Nanobody substitutions against a Pseudomonadota integral membrane protein, one design at a time

The target is an integral membrane protein from Pseudomonadota, and the binder is a nanobody (VHH). Residues are numbered sequentially along each chain as shown.

Target sequence: MFGMRKQPPIRTLVGEGTVIEGEIRFSEGLRIDGRVMGNVLALGDERNLLVIGEKASIAGRVKAGHVIVNGEVRGPLESDELLELQPKARIEGNVRYERLEMHQGAQVNGELRPLASEDKPALRLAANAVLSAVGHNTRAIPDRESQESP

Starting nanobody: QVQLVESGGGLVQAGDSLRVSCAGSGFTFSSSDMGWFRQAPGKEREFVASILNTGILIYADSVRGRFTISRDNAESMMYLQMNSLKPEDTAVYYCAAREGSYKIDVAASEYDYWGQGTQVTVSS

The two are predicted to dock like this:
């Protein structure tokens, strides 16, 4: 039978108004609503979740399994399970992903590159470009997708 | 009565390693967030590293890759392994503790209990 959770719970928070100058290494679920000037890195091989809130800002490297972005990331971002870019996501830096869901309004200034796929060449976005609507190289969230986007 | 006692400080040469320890008593160690801070003469106390009761690790950029924080809840001990020491690492190193929290913070004001400090001196 199943018995494994699909997502780990969020048990830890960098609160709005908190500033962390340094590197955070986390497990399970972490939500960031404040500012981190440094790296945010998931520990180990277990499933993990990083949620970057609308008012959050990370200036440094981000590496985690499941990453949901609705705030700002300045630096390289690597997501080895699922990257979700919500409408207010702002990424300045190169992005490596396994699966990508990009909502209308999300902005990426940098390269988008699949981690290990040879059949998905790097996608580069210009500053201020907004990916939207069905039919683009990067698709909107599929209606019953749950599966990865090409 | 909460007590935090640091040990293991000393004089070393640049490039050397040193391990400092913190013994905690008078509180539930395993449910506490633990941290290391340092203060050089004439400077403000600054964050070095912390290890939350959940196992989350936070390192200041100035020590990332060189220092490793760890804890042994069974022995109520926290450690800081300091490698590749530089003269800039010269300071009094303080052990700090707070009741475990769901909120991450690195400010000294978030910590309620402090040790007396151990001196680390790194000569060039």
């Amino acid at each position: 039978m199943f018995g494994m959770r699909k997502q780990p719970p969020i048990r830890t928070l960098v609160g709005e108004g908190t500033v962390i100058e340094g590197e955070i290494r986390f497990s399970e679920g972490l939500r960031i609503d404040g500012r981190v000037m440094g790296n945010v890195l998931a520990l180990g091989d277990e499933r993990n979740l990083l949620v970057i809130g609308e008012k959050a800002s990370i200036a440094g490297r981000v590496k985690a399994g499941h990453v949901i972005v609705n705030g700002e990331v300045r630096g390289p971002l690597e997501s080895d399970e699922l990257l979700e870019l919500q409408p207010k996501a702002r990424i300045e830096g190169n992005v490596r992903y396994e699966r990508l869901e990009m909502h209308q309004g999300a902005q990426v200034n940098g390269e988008l590159r699949p981690l290990a796929s040879e059949d998905k060449p790097a996608l580069r976005l210009a500053a201020n470009a907004v990916l939207s609507a069905v039919g683009h190289n990067t698709r909107a969230i599929p209606d019953r997708e749950s599966q990865e986007s090409p | 009565q909460v007590q935090l006692v640091e040990s293991g400080g000393g004089l070393v040469q640049a490039g050397d390693s040193l391990r400092v320890s913190c013994a905690g008593s008078g509180f539930t160690f395993s449910s506490s967030d633990m941290g290391w801070f340092r203060q050089a003469p004439g400077k403000e106390r600054e964050f070095v590293a912390s290890i939350l009761n959940t196992g989350i690790l936070i390192y200041a950029d100035s020590v990332r890759g060189r220092f490793t924080i760890s804890r042994d809840n069974a022995e109520s001990m926290m450690y800081l392994q300091m490698n590749s020491l530089k003269p800039e690492d010269t300071a009094v190193y303080y052990c700090a503790a707070r009741e475990g929290s769901y909120k991450i913070d690195v400010a000294a004001s978030e910590y309620d209990y402090w040790g007396q400090g151990t001196q680390v001196t790194v000569s060039s």

Every structure and every effect on binding described here was computed by a model that scores interfaces; nothing was measured in the lab.

The first design combined two substitutions in CDR2 of the nanobody, G55D and L57R. Together they were predicted to be strongly harmful, so the parent sequence stayed as it was. In the parent, the backbone of L57 hydrogen-bonded with the backbone of target R25, and G55 made only slight contact with target L43. With both changes in place, the model could not settle on a reliable placement of the binder. One possible reason is that R57 put a positive charge close to the positive charge of target R25, but the two substitutions were never separated, so neither can be blamed alone.

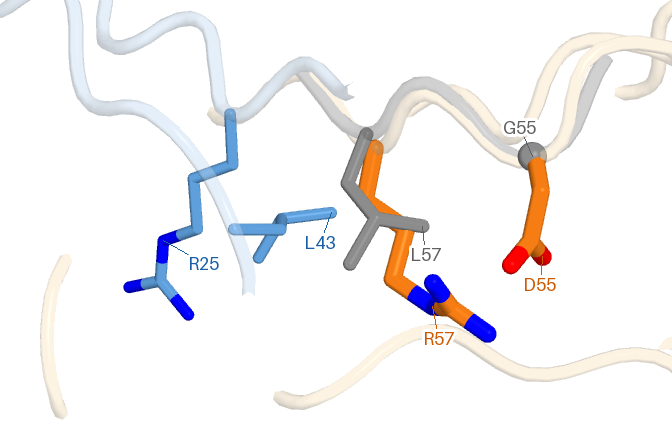
Close-up of G55D and L57R laid onto the earlier design's pose, with the old side chains in gray, the new ones in orange, and target residues R25 and L43 in blue. Each close-up shows one of several predicted models, with close polar atoms joined by dashes; the text counts only contacts that most of the models share.

The next design carried a single CDR2 substitution, I56V. Predicted affinity fell sharply, and the parent sequence was kept. I56 had been sitting against target T12 and F26, a largely greasy patch. Valine is also greasy but one carbon smaller, and with it the model no longer gave a trustworthy pose. The smaller side chain may have filled that patch less well, though this is a tentative reading of a very small change.

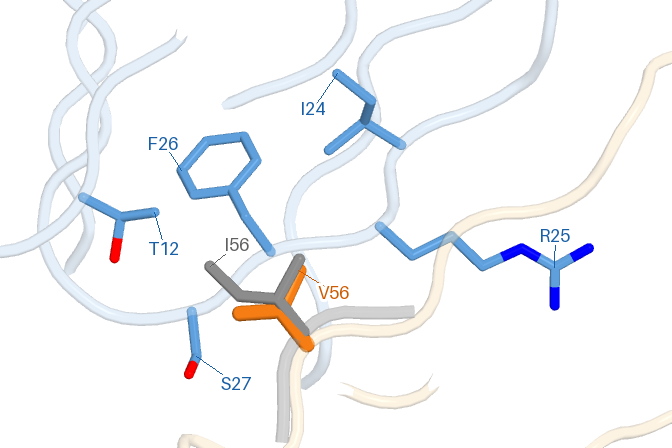
Close-up of I56V laid onto the earlier design's pose, with target residues T12, I24, R25, F26 and S27.

Two positions along in CDR2, I58F was tried. It too was predicted to be strongly harmful and was not carried forward. In the parent, I58 rested against target I24, one aliphatic side chain against another. Phenylalanine keeps the greasy character but is bulkier, flat and aromatic, and the predicted complex lost its definition. The likeliest explanation is that the ring was too large for the space beside I24.

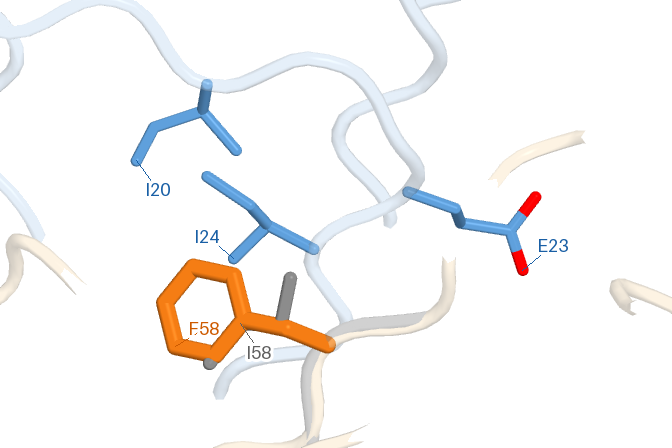
Close-up of I58F laid onto the earlier design's pose, with target residues I20, E23 and I24.

Y111F changed a residue in CDR3. Predicted affinity dropped by a large margin, and the parent sequence remained unchanged. This substitution removes only a hydroxyl group, and Y111 had no lasting contact with the target to begin with. The model nevertheless lost confidence in where the binder sits. The contacts offer no explanation for this. The hydroxyl might matter within the nanobody itself, but nothing here tests that idea.

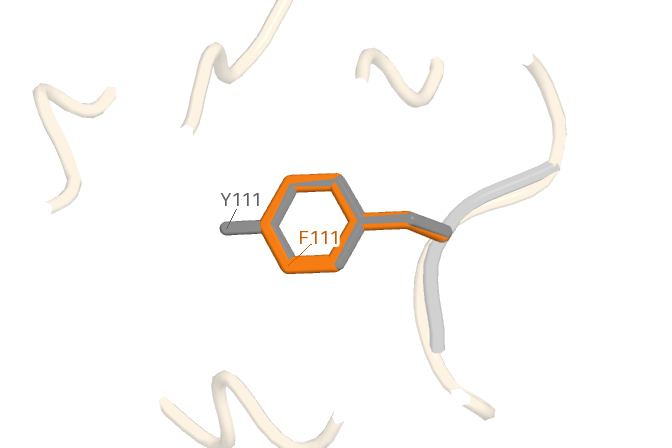
Close-up of Y111F laid onto the earlier design's pose, where no target residue is close enough to be drawn.

Another CDR3 design paired I104F with D105S. This pair was predicted to be plainly harmful, and it was dropped. I104 had packed against target T12 and V14 while its backbone hydrogen-bonded with the backbone of L13. F104 kept the backbone bond but lost the packing on both neighbors. D105 had touched T18 and I20 lightly, and S105 touched only T18. Some contacts appeared elsewhere: binder T54 packed on target R11 and its side chain hydrogen-bonded to T12, while binder Y102 reached target I10. These did not make up the difference. The aromatic ring may have been too bulky for the spot isoleucine had filled, but the pair leaves each substitution's share unknown.

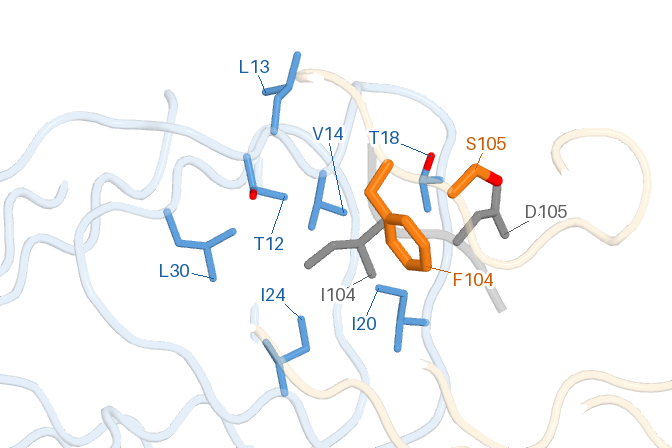
Close-up of I104F and D105S, with target residues T12, L13, V14, T18, I20, I24 and L30.

L57I returned to the CDR2 position whose backbone pairs with target R25. It was predicted to be strongly harmful, and the parent sequence stood. Leucine and isoleucine have the same size and the same greasiness, differing only in where the side chain branches. Even so, the model found no dependable pose for the isoleucine version. Since size and polarity are matched, the difference in shape is the natural suspect.

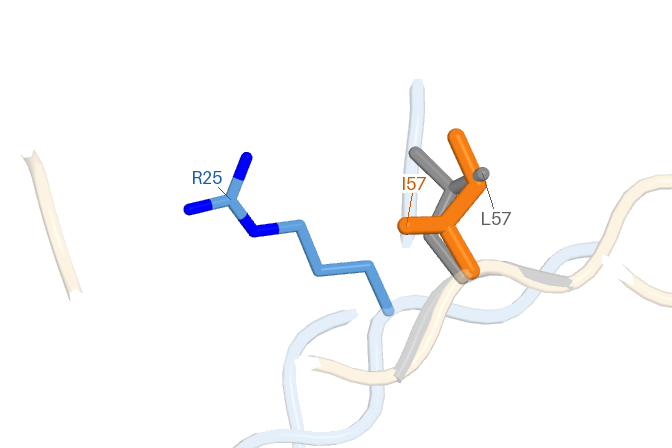
Close-up of L57I laid onto the earlier design's pose, with target residue R25.

Y59K came next, at the far end of the same CDR2 stretch. It was predicted to be clearly helpful and became the new parent sequence. Y59 had packed on target R25, and its backbone hydrogen-bonded with the backbone of target E23. K59 kept the backbone bond and gave up the packing on R25. Losing a contact while gaining predicted affinity suggests that the tyrosine ring was not a comfortable fit here, even though it was touching the target.

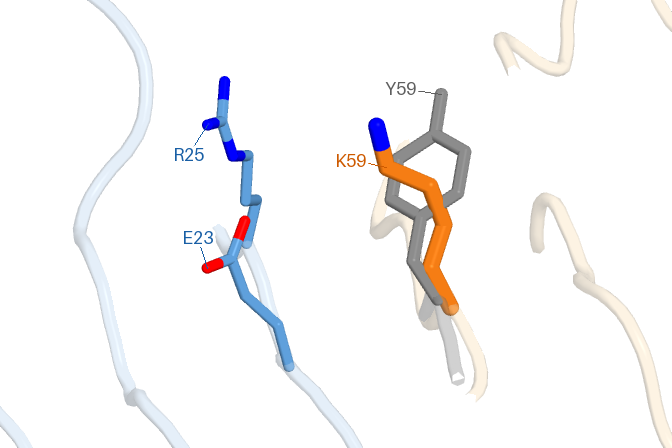
Close-up of Y59K, with target residues E23 and R25.

With K59 now in the parent, I58L was tested. Predicted affinity fell steeply, and the substitution was not kept. L58 still packed on target I24, as I58 had, and binder D105 even gained contact with target T18. The contact list therefore does not account for the size of the loss. Because the two side chains match in size and greasiness, their different branching is the most plausible cause.

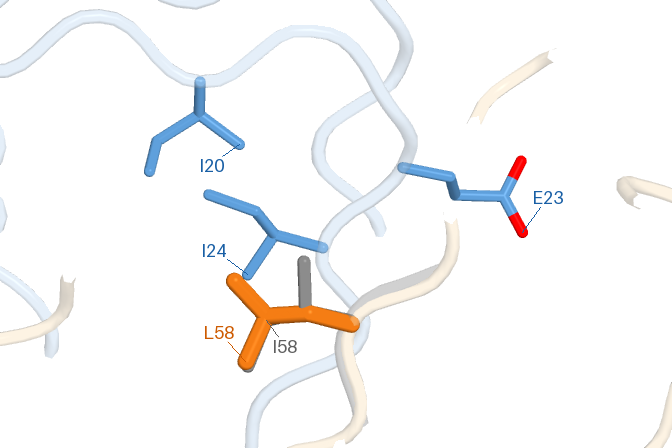
Close-up of I58L, with target residues I20, E23 and I24.

The following design made two CDR2 substitutions together, T54N and L57Y. The pair was predicted to be plainly helpful and was carried forward. T54 had only brushed target S27, whereas the side chain of N54 hydrogen-bonded to target T12. At position 57 the backbone bond with R25 survived, and Y57 packed on both R25 and L43, where L57 had packed on R25 alone. A larger aromatic side chain can cover more of the target surface, which may be part of the gain, but the credit cannot be divided between the two changes.

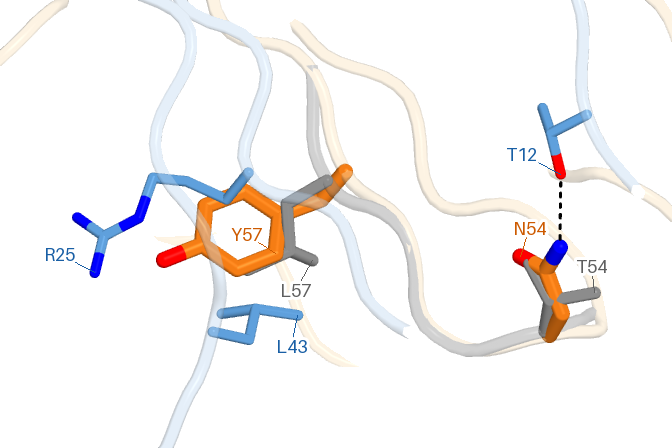
Close-up of T54N and L57Y, with target residues T12, R25 and L43.

I56V was then tried again, this time alongside N54, Y57 and K59. Here it was predicted to be essentially harmless, neither raising nor lowering affinity to speak of, and the parent sequence kept its isoleucine. V56 still packed on target T12 and F26, just as I56 had, and binder I104 picked up contacts with target I20 and I24. The same substitution had been severely damaging in the starting nanobody. Perhaps the improved surroundings now hold the binder in place well enough to tolerate a slightly smaller greasy side chain.

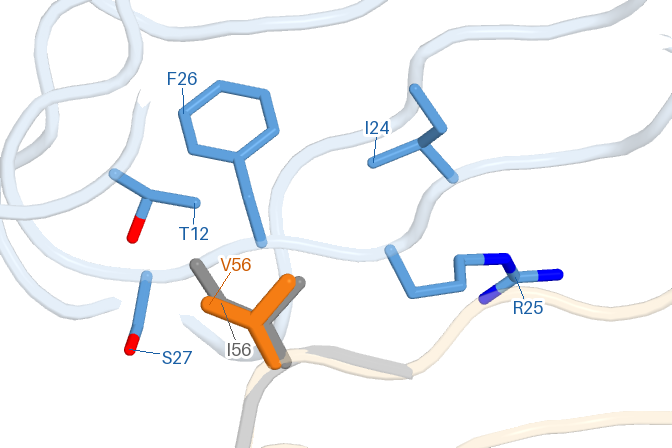
Close-up of I56V in the updated parent, with target residues T12, I24, R25, F26 and S27.

K59L revisited the end of the CDR2 stretch. Predicted affinity rose clearly, and L59 entered the parent sequence. The only contact listed for this residue, before and after, was the backbone hydrogen bond with target E23, so the contacts do not show where the gain came from. What the substitution does is replace a charged side chain with a greasy one. A possible reason is that lysine's positive charge was of little use with R25 close by.

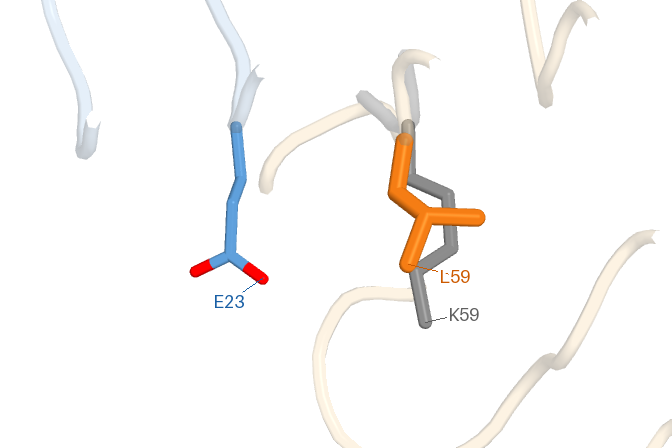
Close-up of K59L, with target residue E23.

I56L and L59Y were introduced together in the next design. The combination was predicted to be harmful, by a clear margin, and was left behind. L56 packed on target T12 and F26 as before and also reached I24. Y59 kept its backbone bond with E23 and packed on R25 again, while binder D105 gained contact with T18. More contacts thus came with a worse prediction. That would fit a tyrosine ring sitting poorly at position 59, as the earlier Y59K result suggested, but I56L may have contributed as well.

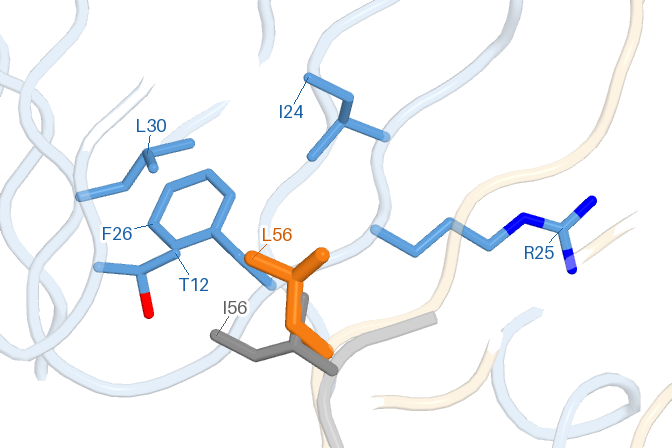
Close-up of I56L, with the old binder laid onto the new pose and target residues T12, I24, R25, F26 and L30.

I58A cut the side chain at position 58 down to a single methyl group. It was predicted to be strongly harmful, and I58 was retained. The packing on target I24 shrank to a faint touch on E23 and I24. Nearby, the salt bridge between binder R64 in the framework and target E23 disappeared, while the backbone of binder D61 formed a new hydrogen bond with the backbone of target E21. Alanine is probably just too small to fill the space next to I24.

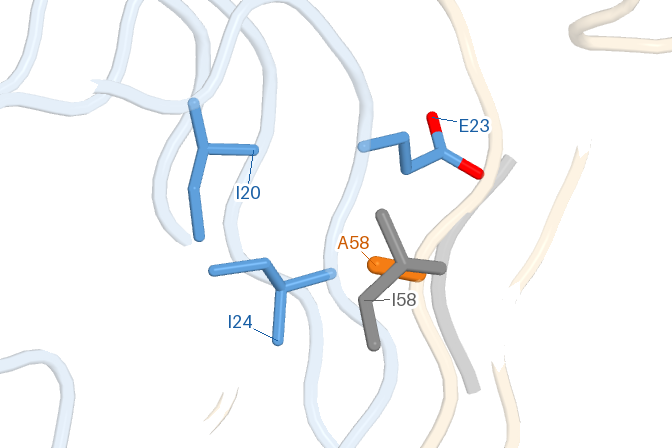
Close-up of I58A, with target residues I20, E23 and I24.

I104L went back to CDR3, this time as a single change. Predicted affinity stayed about level, so the parent sequence was not altered. L104 kept the packing on target T12 and V14 and the backbone bond with L13, and it added contacts with I20 and I24. In exchange, binder K103 no longer packed on L13. The swap keeps size and greasiness the same, which may be why it was tolerated.

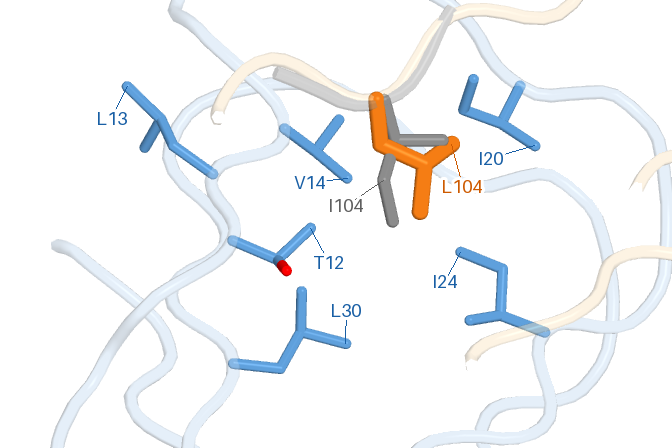
Close-up of I104L, with target residues T12, L13, V14, I20, I24 and L30.

G55N and I58P formed another CDR2 pair. They were predicted to be strongly harmful together, and neither was kept. The binder moved to a different place on the target: the side chain of N55 hydrogen-bonded to the backbone of E98, its backbone paired with that of L100, and P58 packed on L131. Before, G55 had lightly touched R25 and L43, and I58 had packed on I24. Proline's rigid ring may have disturbed the CDR2 backbone, but the two changes cannot be told apart.

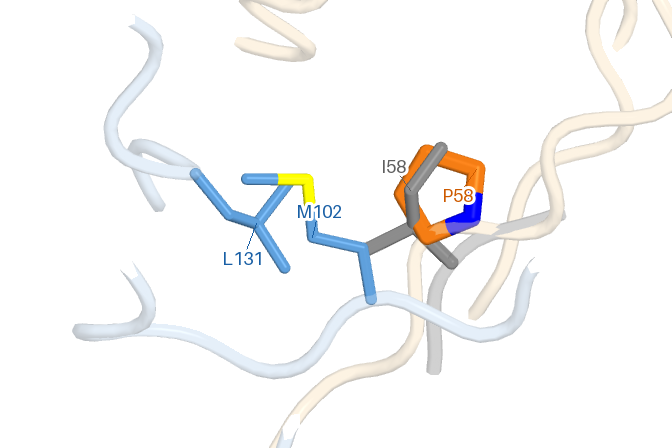
Close-up of I58P, with the old binder laid onto the new pose and target residues M102 and L131.

That was the end of the series. The best design overall is the starting nanobody with T54N, L57Y and Y59L, and its predicted affinity is far above that of the start.

Best design: QVQLVESGGGLVQAGDSLRVSCAGSGFTFSSSDMGWFRQAPGKEREFVASILNNGIYILADSVRGRFTISRDNAESMMYLQMNSLKPEDTAVYYCAAREGSYKIDVAASEYDYWGQGTQVTVSS

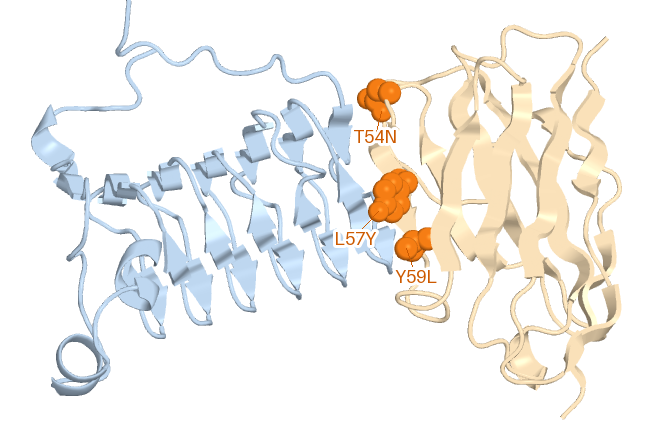
The whole complex of the best design, with the target in pale blue, the binder in pale orange, and the side chains that differ from the start shown as orange spheres.

Taken together, the predictions favor a binder that runs its CDR2 backbone alongside target residues E23 and R25 and places well-fitted greasy side chains between those pairings. Position 58 is the strictest: it wants isoleucine against I24, since phenylalanine, leucine and alanine were each strongly harmful, as was proline in a pair. Position 56 wants a mid-sized aliphatic side chain against T12 and F26. Isoleucine is the safe choice, valine depended on its surroundings, and leucine remains unresolved because it was tested only alongside L59Y.

At position 57, tyrosine over R25 and L43 looks favorable, though it arrived together with N54, whose side chain bonds to T12. Isoleucine at 57 is best avoided, and arginine is doubtful. At position 59 the backbone bond with E23 persisted with every side chain tried, and the predictions favored leucine over lysine and lysine over tyrosine, so extra contact with R25 there is not worth chasing.

In CDR3, the backbones of Y102 and I104 both pair with that of L13, and position 104 suits isoleucine or leucine near T12 and V14; phenylalanine looked poor, but only in a pair. V106 packs on I20, K103 on L13, and framework R64 forms a salt bridge with E23, all untested by substitution and sensible to leave alone. Y111 is also best kept, even though its contacts do not say why. The broader lesson is that shape and fit counted for more in these predictions than the number of contacts.